A nanobody against the Treponema protease Prp

The surface that this nanobody covered on Prp, a ribosomal processing cysteine protease from Treponema, consisted of one face of a helix, a neighboring strand and the loops beside them. The structures and binding effects described here were all calculated, and none was measured.

Target sequence: MTVVYLSRSRNGQFRSCRAEGHSGYAPSGSDIVCAAVTVLLRTTLQVLSESFGSAVKTDITSRGNLAFRVDDFAGGKSCRLIYAADFLRSGLTALQNEYPDCVTMREQIED

Starting nanobody: EVQLVESGGGLVQAGGSLRLSCVASGIGARLLIAAWYRQPPGNERDWVATITDERIDYADSVKGRFTVSRDNAKNTLYLQMNSLEPEDTATYYCWDYVRNIWGQGTLVTVSS

Co-folded model of the target and the binder:
């Protein structure tokens, strides 16, 4: 079971994402889901980094859990943060709907 | 596209030191999450160290002897290797976790 925590602003702007669990415990079907989640997270992280540079902060915990966030949001709203969050949320929702025993997304609003 | 190039390998006496570099080049070549791995002759590739914005983690076999650092302005990852032992002989690779790409490697040989 992989759990992905997604934090967004009230306006839907990406704030942070953290993945927990290990699909490597599960059978081969879960390995495919783990690969799909990994691609979604890595792609989102890469796109955010291209737009926001050093404002993007990363971590991998001792258990291998990926986390990343965008620290600096000066000067108002950014459509790129909204689109990144929407894309990631849509992809994780589709995976959760198809493989509910393998992946769960949990959402949070940060003011 | 992004490419990784390691350098700084060579022959060194036991107890010596080497500093390896990994330069990331190409558009958007920033190393967000990076690692060093090594492959001893005839063996599998072993994890050495990982660097993120929040932490640097090391394999137990290299703790206290090896130090990872990076220079974000130069898109360069470093591995400082001290107190080298013959068991450290390997080809050393850097790895970009986000893009899932590897460098070509640099050979380190530690002689008695």
């Amino acid at each position: 079971m992989t759990v992905v925590y997604l934090s967004r602003s009230r306006n839907g702007q990406f704030r942070s994402c953290r993945a927990e669990g290990h699909s490597g415990y599960a059978p081969s079907g879960s390995d495919i889901v783990c690969a799909a989640v990994t691609v979604l997270l890595r792609t989102t992280l890469q796109v955010l980094s291209e737009s926001f540079g050093s404002a993007v902060k990363t971590d991998i915990t001792s258990r291998g859990n990926l986390a990343f966030r965008v620290d600096d949001f000066a000067g108002g709203k950014s459509c790129r943060l909204i689109y990144a969050a929407d894309f990631l949320r849509s992809g994780l929702t589709a995976l959760q709907n198809e493989y509910p025993d393998c992946v769960t997304m949990r959402e949070q609003i940060e003011d | 596209e992004v490419q990784l190039v390691e350098s700084g390998g060579g022959l060194v006496q036991a107890g010596g030191s080497l500093r390896l570099s990994c330069v990331a080049s190409g558009i958007g070549a920033r190393l967000l999450i990076a690692a060093w791995y090594r492959q001893p002759p005839g063996n599998e590739r072993d994890w050495v160290a990982t660097i993120t914005d929040e932490r640097i983690d090391y394999a137990d076999s290299v703790k206290g002897r090896f130090t990872v650092s990076r220079d974000n302005a130069k898109n360069t990852l470093y591995l400082q290797m001290n107190s080298l032992e013959p068991e450290d002989t390997a080809t050393y690779y850097c790895w970009d976790y986000v893009r899932n790409i590897w460098g070509q490697g640099t050979l380190v040989t530690v002689s008695s």

Residues are numbered sequentially along each chain, without an antibody numbering scheme. The binder's CDR1 and CDR3 reached both the target helix (Arg42 to Glu50) and the strand (Val56 to Thr61), while CDR2 lay along the strand. Each trial was compared with the reference, the best design up to that point. Substituted residues always belong to the binder.

The first trial made the CDR2 substitution Asp53→Tyr. The aspartate lay against the target's Lys57 and Thr58, hydrogen bonding to Thr58 through both backbone and side chain. Predicted affinity fell sharply. The variant could not be placed reliably on the target, perhaps because a bulky ring cannot reproduce the bonds of a short carboxylate.

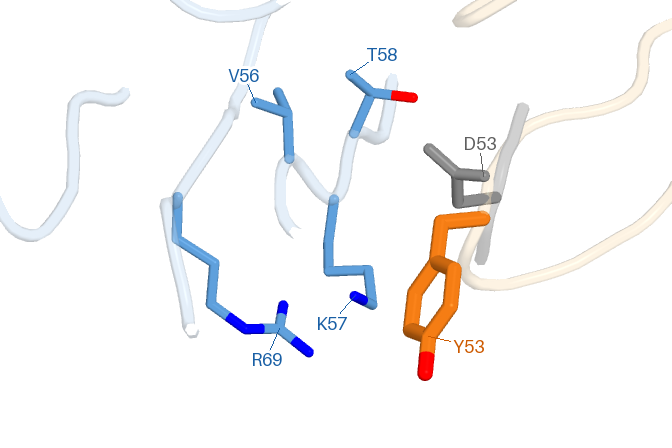
Asp53→Tyr near Val56, Lys57, Thr58 and Arg69, with the old side chain gray, the new one orange and target residues blue. Throughout, dashed lines are the polar contacts of just the one model drawn; the discussion ignores those that don't recur across predictions.

Leu32→Pro changed a CDR1 residue that touched the target's Leu45 and Ser49 and made a backbone hydrogen bond to Thr58. The variant scored above the starting design and became the reference. Proline gave up Leu45 but kept the other contacts, and the binder's Arg99 gained a salt bridge to the target's Glu50. The rigid ring may have steadied the loop in a useful shape.

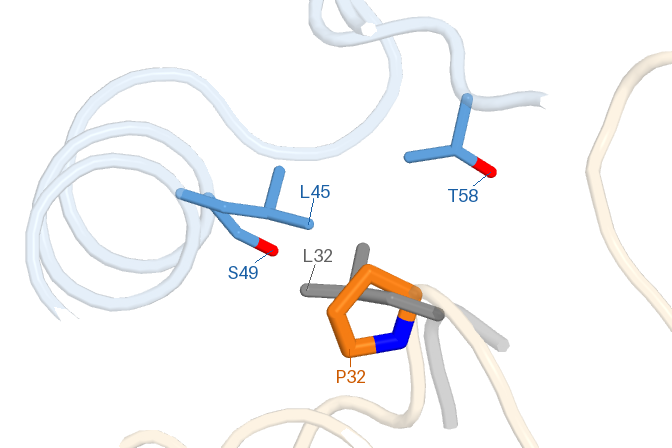
Leu32→Pro beside the target's Leu45, Ser49 and Thr58.

Glu54→Asp and Arg99→Ser were tried together. Glu54, in CDR2, paired its backbone with the target's Thr58, touched Asp59 and formed a salt bridge with Arg69, while Arg99, in CDR3, bridged to Glu50. The combination was strongly disfavored by the calculation, and no dependable binding geometry emerged. A shorter acid and a neutral serine could have broken both bridges, but their effects cannot be separated.

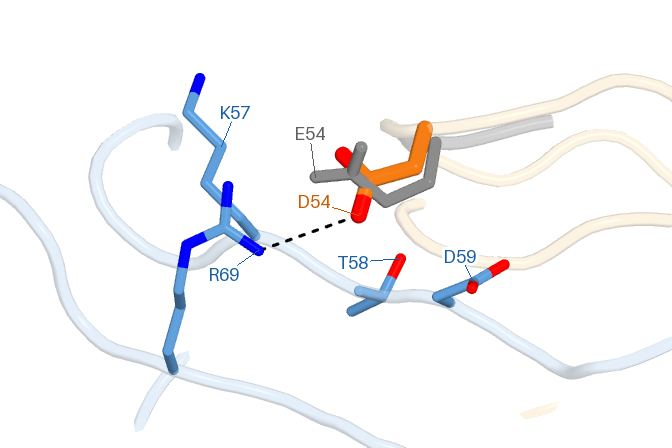
Glu54→Asp with the target's Lys57, Thr58, Asp59 and Arg69.

Asp53→Glu lengthened the side chain bonded to the target's Thr58 while preserving its charge. This variant was a much poorer predicted binder, and its position on the target was uncertain. Charge alone was apparently insufficient, with the extra methylene probably carrying the carboxylate past its partners.

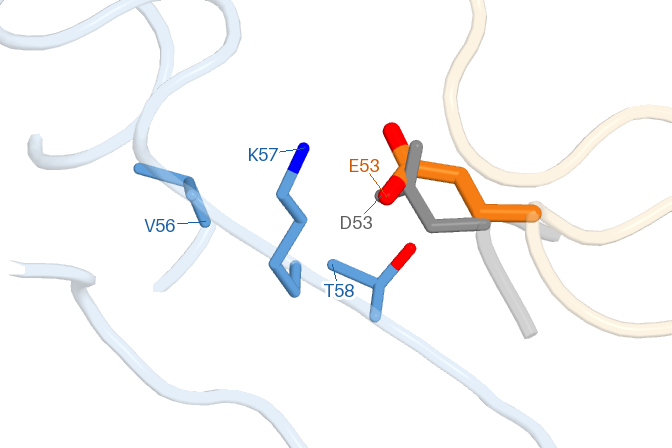
Asp53→Glu near the target's Val56, Lys57 and Thr58.

Thr52→Lys replaced a CDR2 residue nestled against the target's Thr58, Asp59 and Ile60. The substitution was predicted to weaken binding greatly, and it yielded no trustworthy complex. Although lysine complements the charge of Asp59, it was probably too long for this space.

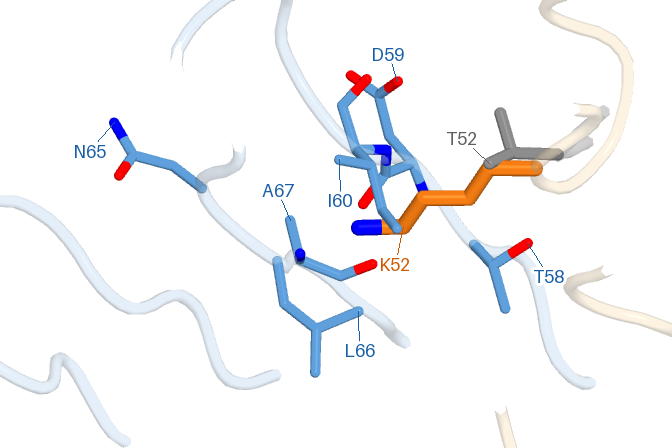
Thr52→Lys, laid onto the earlier design's pose, near the target's Thr58, Asp59, Ile60 and Leu66.

The next trial combined Ile33→Thr in CDR1 with Tyr97→Leu in CDR3. Ile33 touched the target's Leu45, Thr58 and Ile60; Tyr97 rested on Arg42, Ile60 and Leu66, with a backbone hydrogen bond to Arg42. The pair scored far below the reference and could not be positioned with confidence. Both substitutions shrank side chains covering a largely nonpolar patch, and either or both may have been responsible.

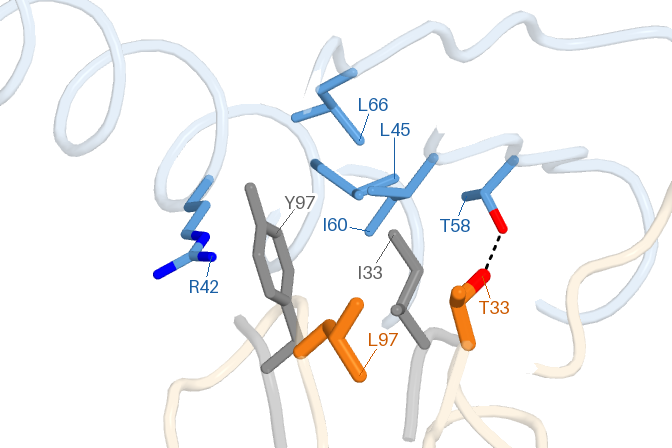
Ile33→Thr and Tyr97→Leu with the target's Arg42, Leu45, Thr58, Ile60 and Leu66.

Thr52→Asp put an acid where threonine met the target's Thr58, Asp59 and Ile60. Predicted affinity fell steeply. The aspartate hydrogen bonded to the Ile60 backbone, but it also sat close to Asp59, and repulsion between the like charges probably outweighed that bond.

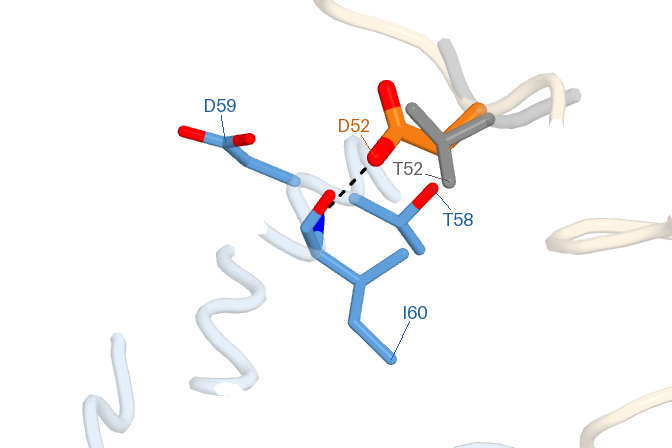
Thr52→Asp beside the target's Thr58, Asp59 and Ile60.

Thr52→Ser removed a methyl group from the side chain facing those same target residues. The calculation favored this variant, which became the reference. Serine stayed against Thr58 and Asp59 and hydrogen bonded to the Ile60 backbone, while the binder's Arg55 gained its own bond to that backbone and a contact with Thr61. Losing the methyl may have let the hydroxyl, and the loop with it, settle against the strand.

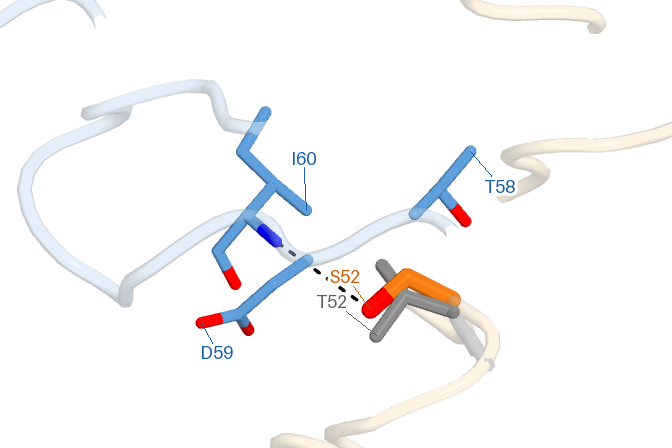
Thr52→Ser beside the target's Thr58, Asp59 and Ile60.

Arg55→Ser and Arg99→Lys came next. Arg55, in CDR2, formed a salt bridge with the target's Asp59 besides meeting Ile60 and Thr61, and Arg99 touched Gln46 and bridged to Glu50. Together the substitutions were predicted to weaken binding. Ser55 managed only a hydrogen bond to Asp59, and Lys99 merely grazed Gln46. The loss of either salt bridge could have contributed.

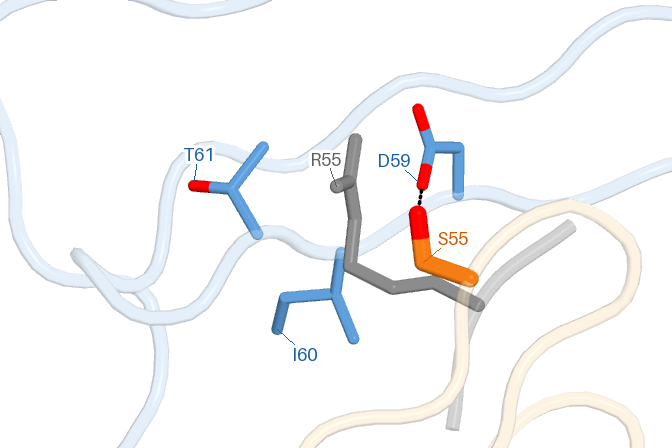
Arg55→Ser with the target's Asp59, Ile60 and Thr61.

Asp53→Gln offered a neutral amide in place of the carboxylate bonded to the target's Thr58. The variant scored far below the reference, with no reliable placement. Since tyrosine, glutamate and glutamine were all larger than aspartate, the site seemed to require its short reach, possibly along with its charge.

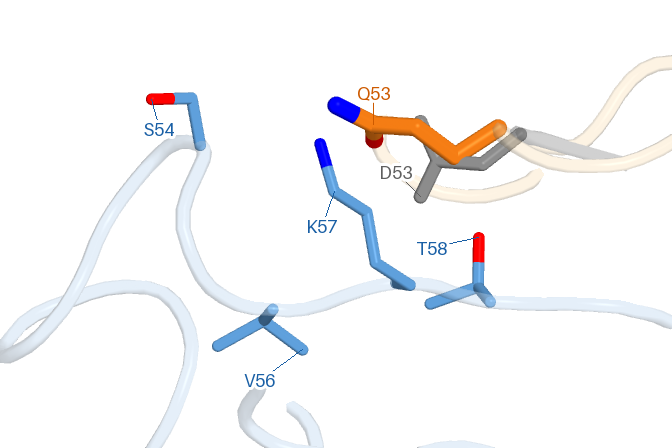
Asp53→Gln near the target's Ser54, Val56, Lys57 and Thr58.

Ser52→Gly removed the side chain that touched the target's Thr58 and Asp59 and bonded to Ile60. Predicted affinity dropped markedly. Glycine scarcely reached Thr58, and the binder also lost the bond from Arg55 to Ile60 and the bridge from Arg99 to Glu50. Smallness was evidently not enough, and the hydroxyl probably helped to hold the loop in place.

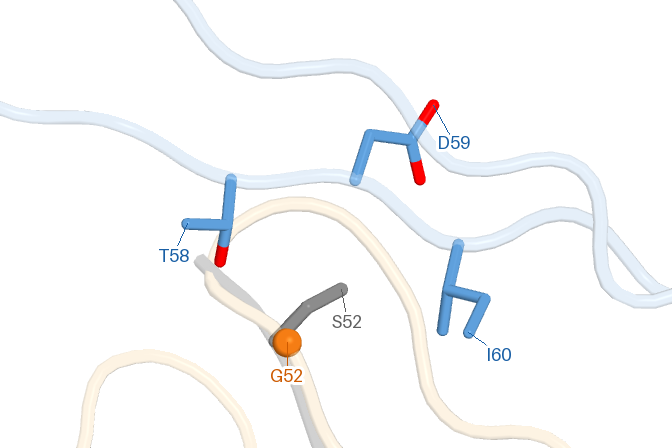
Ser52→Gly beside the target's Thr58, Asp59 and Ile60.

Arg55→Leu placed a hydrocarbon where arginine engaged the target's Asp59, Ile60 and Thr61. The result was a far poorer predicted binder. Leucine still lay against Asp59 and Thr61 but made neither the salt bridge nor the hydrogen bond to Ile60, suggesting that packing could not replace these polar interactions.

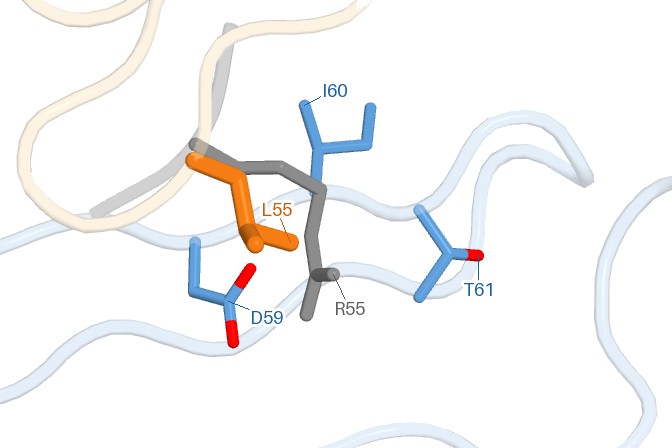
Arg55→Leu with the target's Asp59, Ile60 and Thr61.

Arg99→Leu made the same exchange at the residue that touched the target's Gln46 and paired with Glu50. It was disfavored by the calculation, though less severely. Leucine kept the Gln46 contact, and the binder's Gly28, Arg30 and Val98 found new contacts on the helix, but these apparently did not make up for the missing salt bridge.

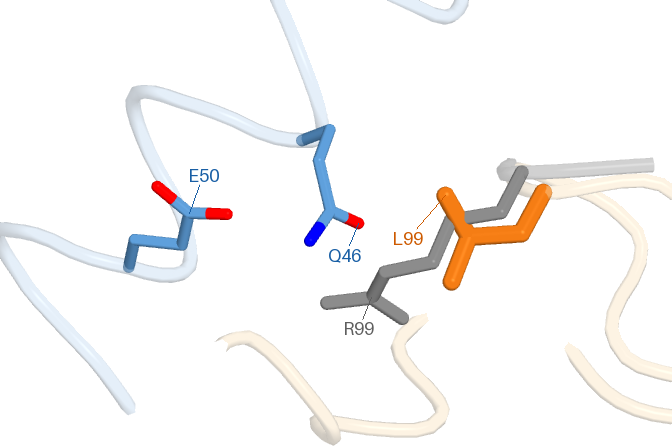
Arg99→Leu near the target's Gln46 and Glu50.

Asp57→Asn in CDR2 was paired with Asn100→Ala in CDR3. Both original residues were peripheral, Asp57 brushing the target's Ile60, Thr61 and Ser62, and Asn100 brushing Arg42. Predicted affinity rose, and both substitutions entered the reference. Asn57 hydrogen bonded to the Ile60 backbone and rested on Ser62, while the binder's Arg55 exchanged its bond to Ile60 for a packing contact. Ala100 remained marginal. An amide can donate a hydrogen bond where a carboxylate cannot, which makes Asn57 a plausible contributor, but neither substitution was tested alone.

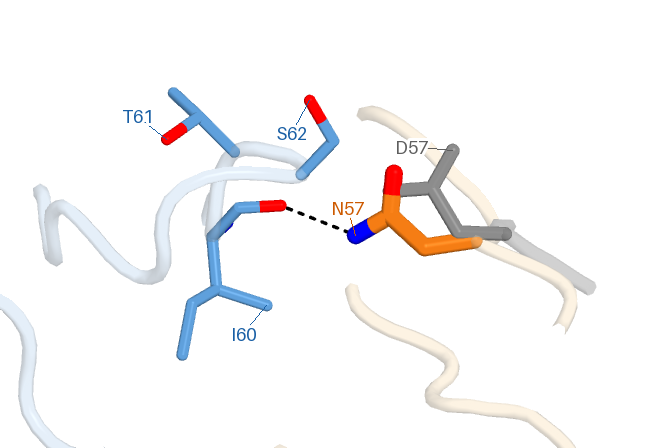
Asp57→Asn with the target's Ile60, Thr61 and Ser62.

Ser52→Tyr kept a hydroxyl at the position facing the target's Thr58, Asp59 and Ile60, but mounted it on an aromatic ring. The calculation strongly disfavored it and produced no convincing complex. As with lysine, the likely difficulty was a lack of room.

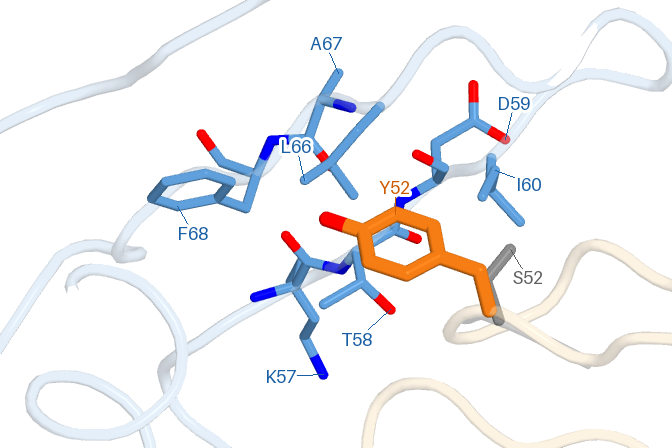
Ser52→Tyr, laid onto the earlier design's pose, near the target's Thr58, Asp59, Ile60 and Phe68.

Arg55→Tyr replaced the residue that bridged to the target's Asp59 and lay across Ile60 and Thr61. The variant scored far below the reference. Tyrosine touched Asp59 and Thr61, and the backbone hydrogen bonded to Asp59, but the salt bridge was gone and the binder's Ser52 and Asp53 lost some contact with Thr58. Like serine and leucine, tyrosine lacked the positive charge that this position appeared to need.

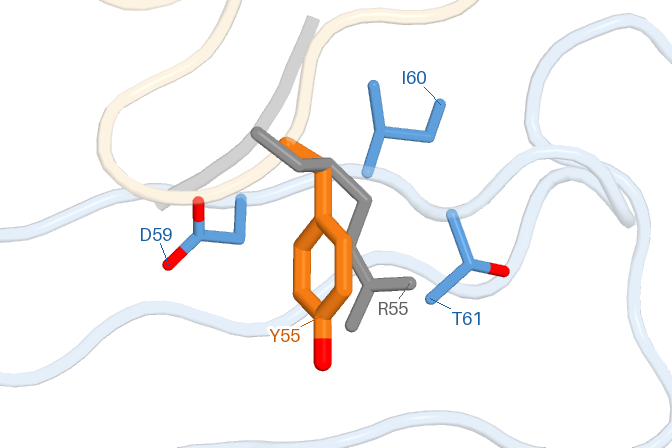
Arg55→Tyr with the target's Asp59, Ile60 and Thr61.

The best design overall carried Leu32→Pro, Thr52→Ser, Asp57→Asn and Asn100→Ala. It was a far better predicted binder than the starting nanobody, and its interface was modelled with confidence.

Final nanobody: EVQLVESGGGLVQAGGSLRLSCVASGIGARLPIAAWYRQPPGNERDWVATISDERINYADSVKGRFTVSRDNAKNTLYLQMNSLEPEDTATYYCWDYVRAIWGQGTLVTVSS

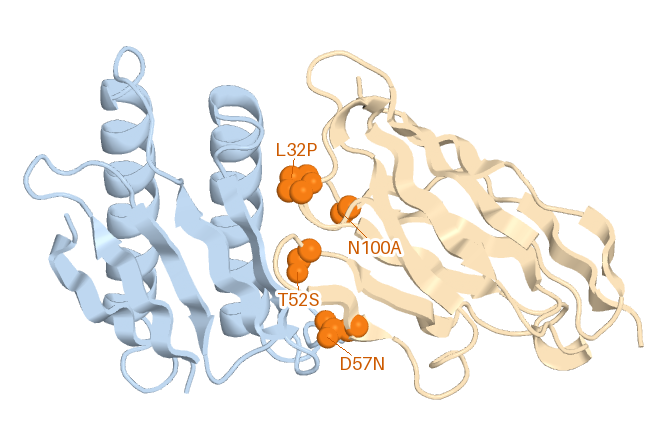
The final complex, with the target pale blue, the binder pale orange and side chains that differ from the start shown as orange spheres.

For this target, the predictions favored a CDR2 fitted closely to the strand around Thr58, Asp59 and Ile60. That meant a small hydroxyl side chain at binder position 52, preferably serine, a short aspartate at 53 to bond with Thr58, and arginine at 55 to pair with Asp59. Near the helix, they favored proline at 32 and arginine at 99, facing Glu50. On the less certain evidence of paired substitutions, they also supported Glu54 opposite the target's Arg69, Asn57 together with Ala100, and the bulky Ile33 and Tyr97 over the patch around Ile60. The changes to avoid were bulk, negative charge or glycine at 52, any longer side chain at 53, and uncharged replacements for the arginines at 55 and 99.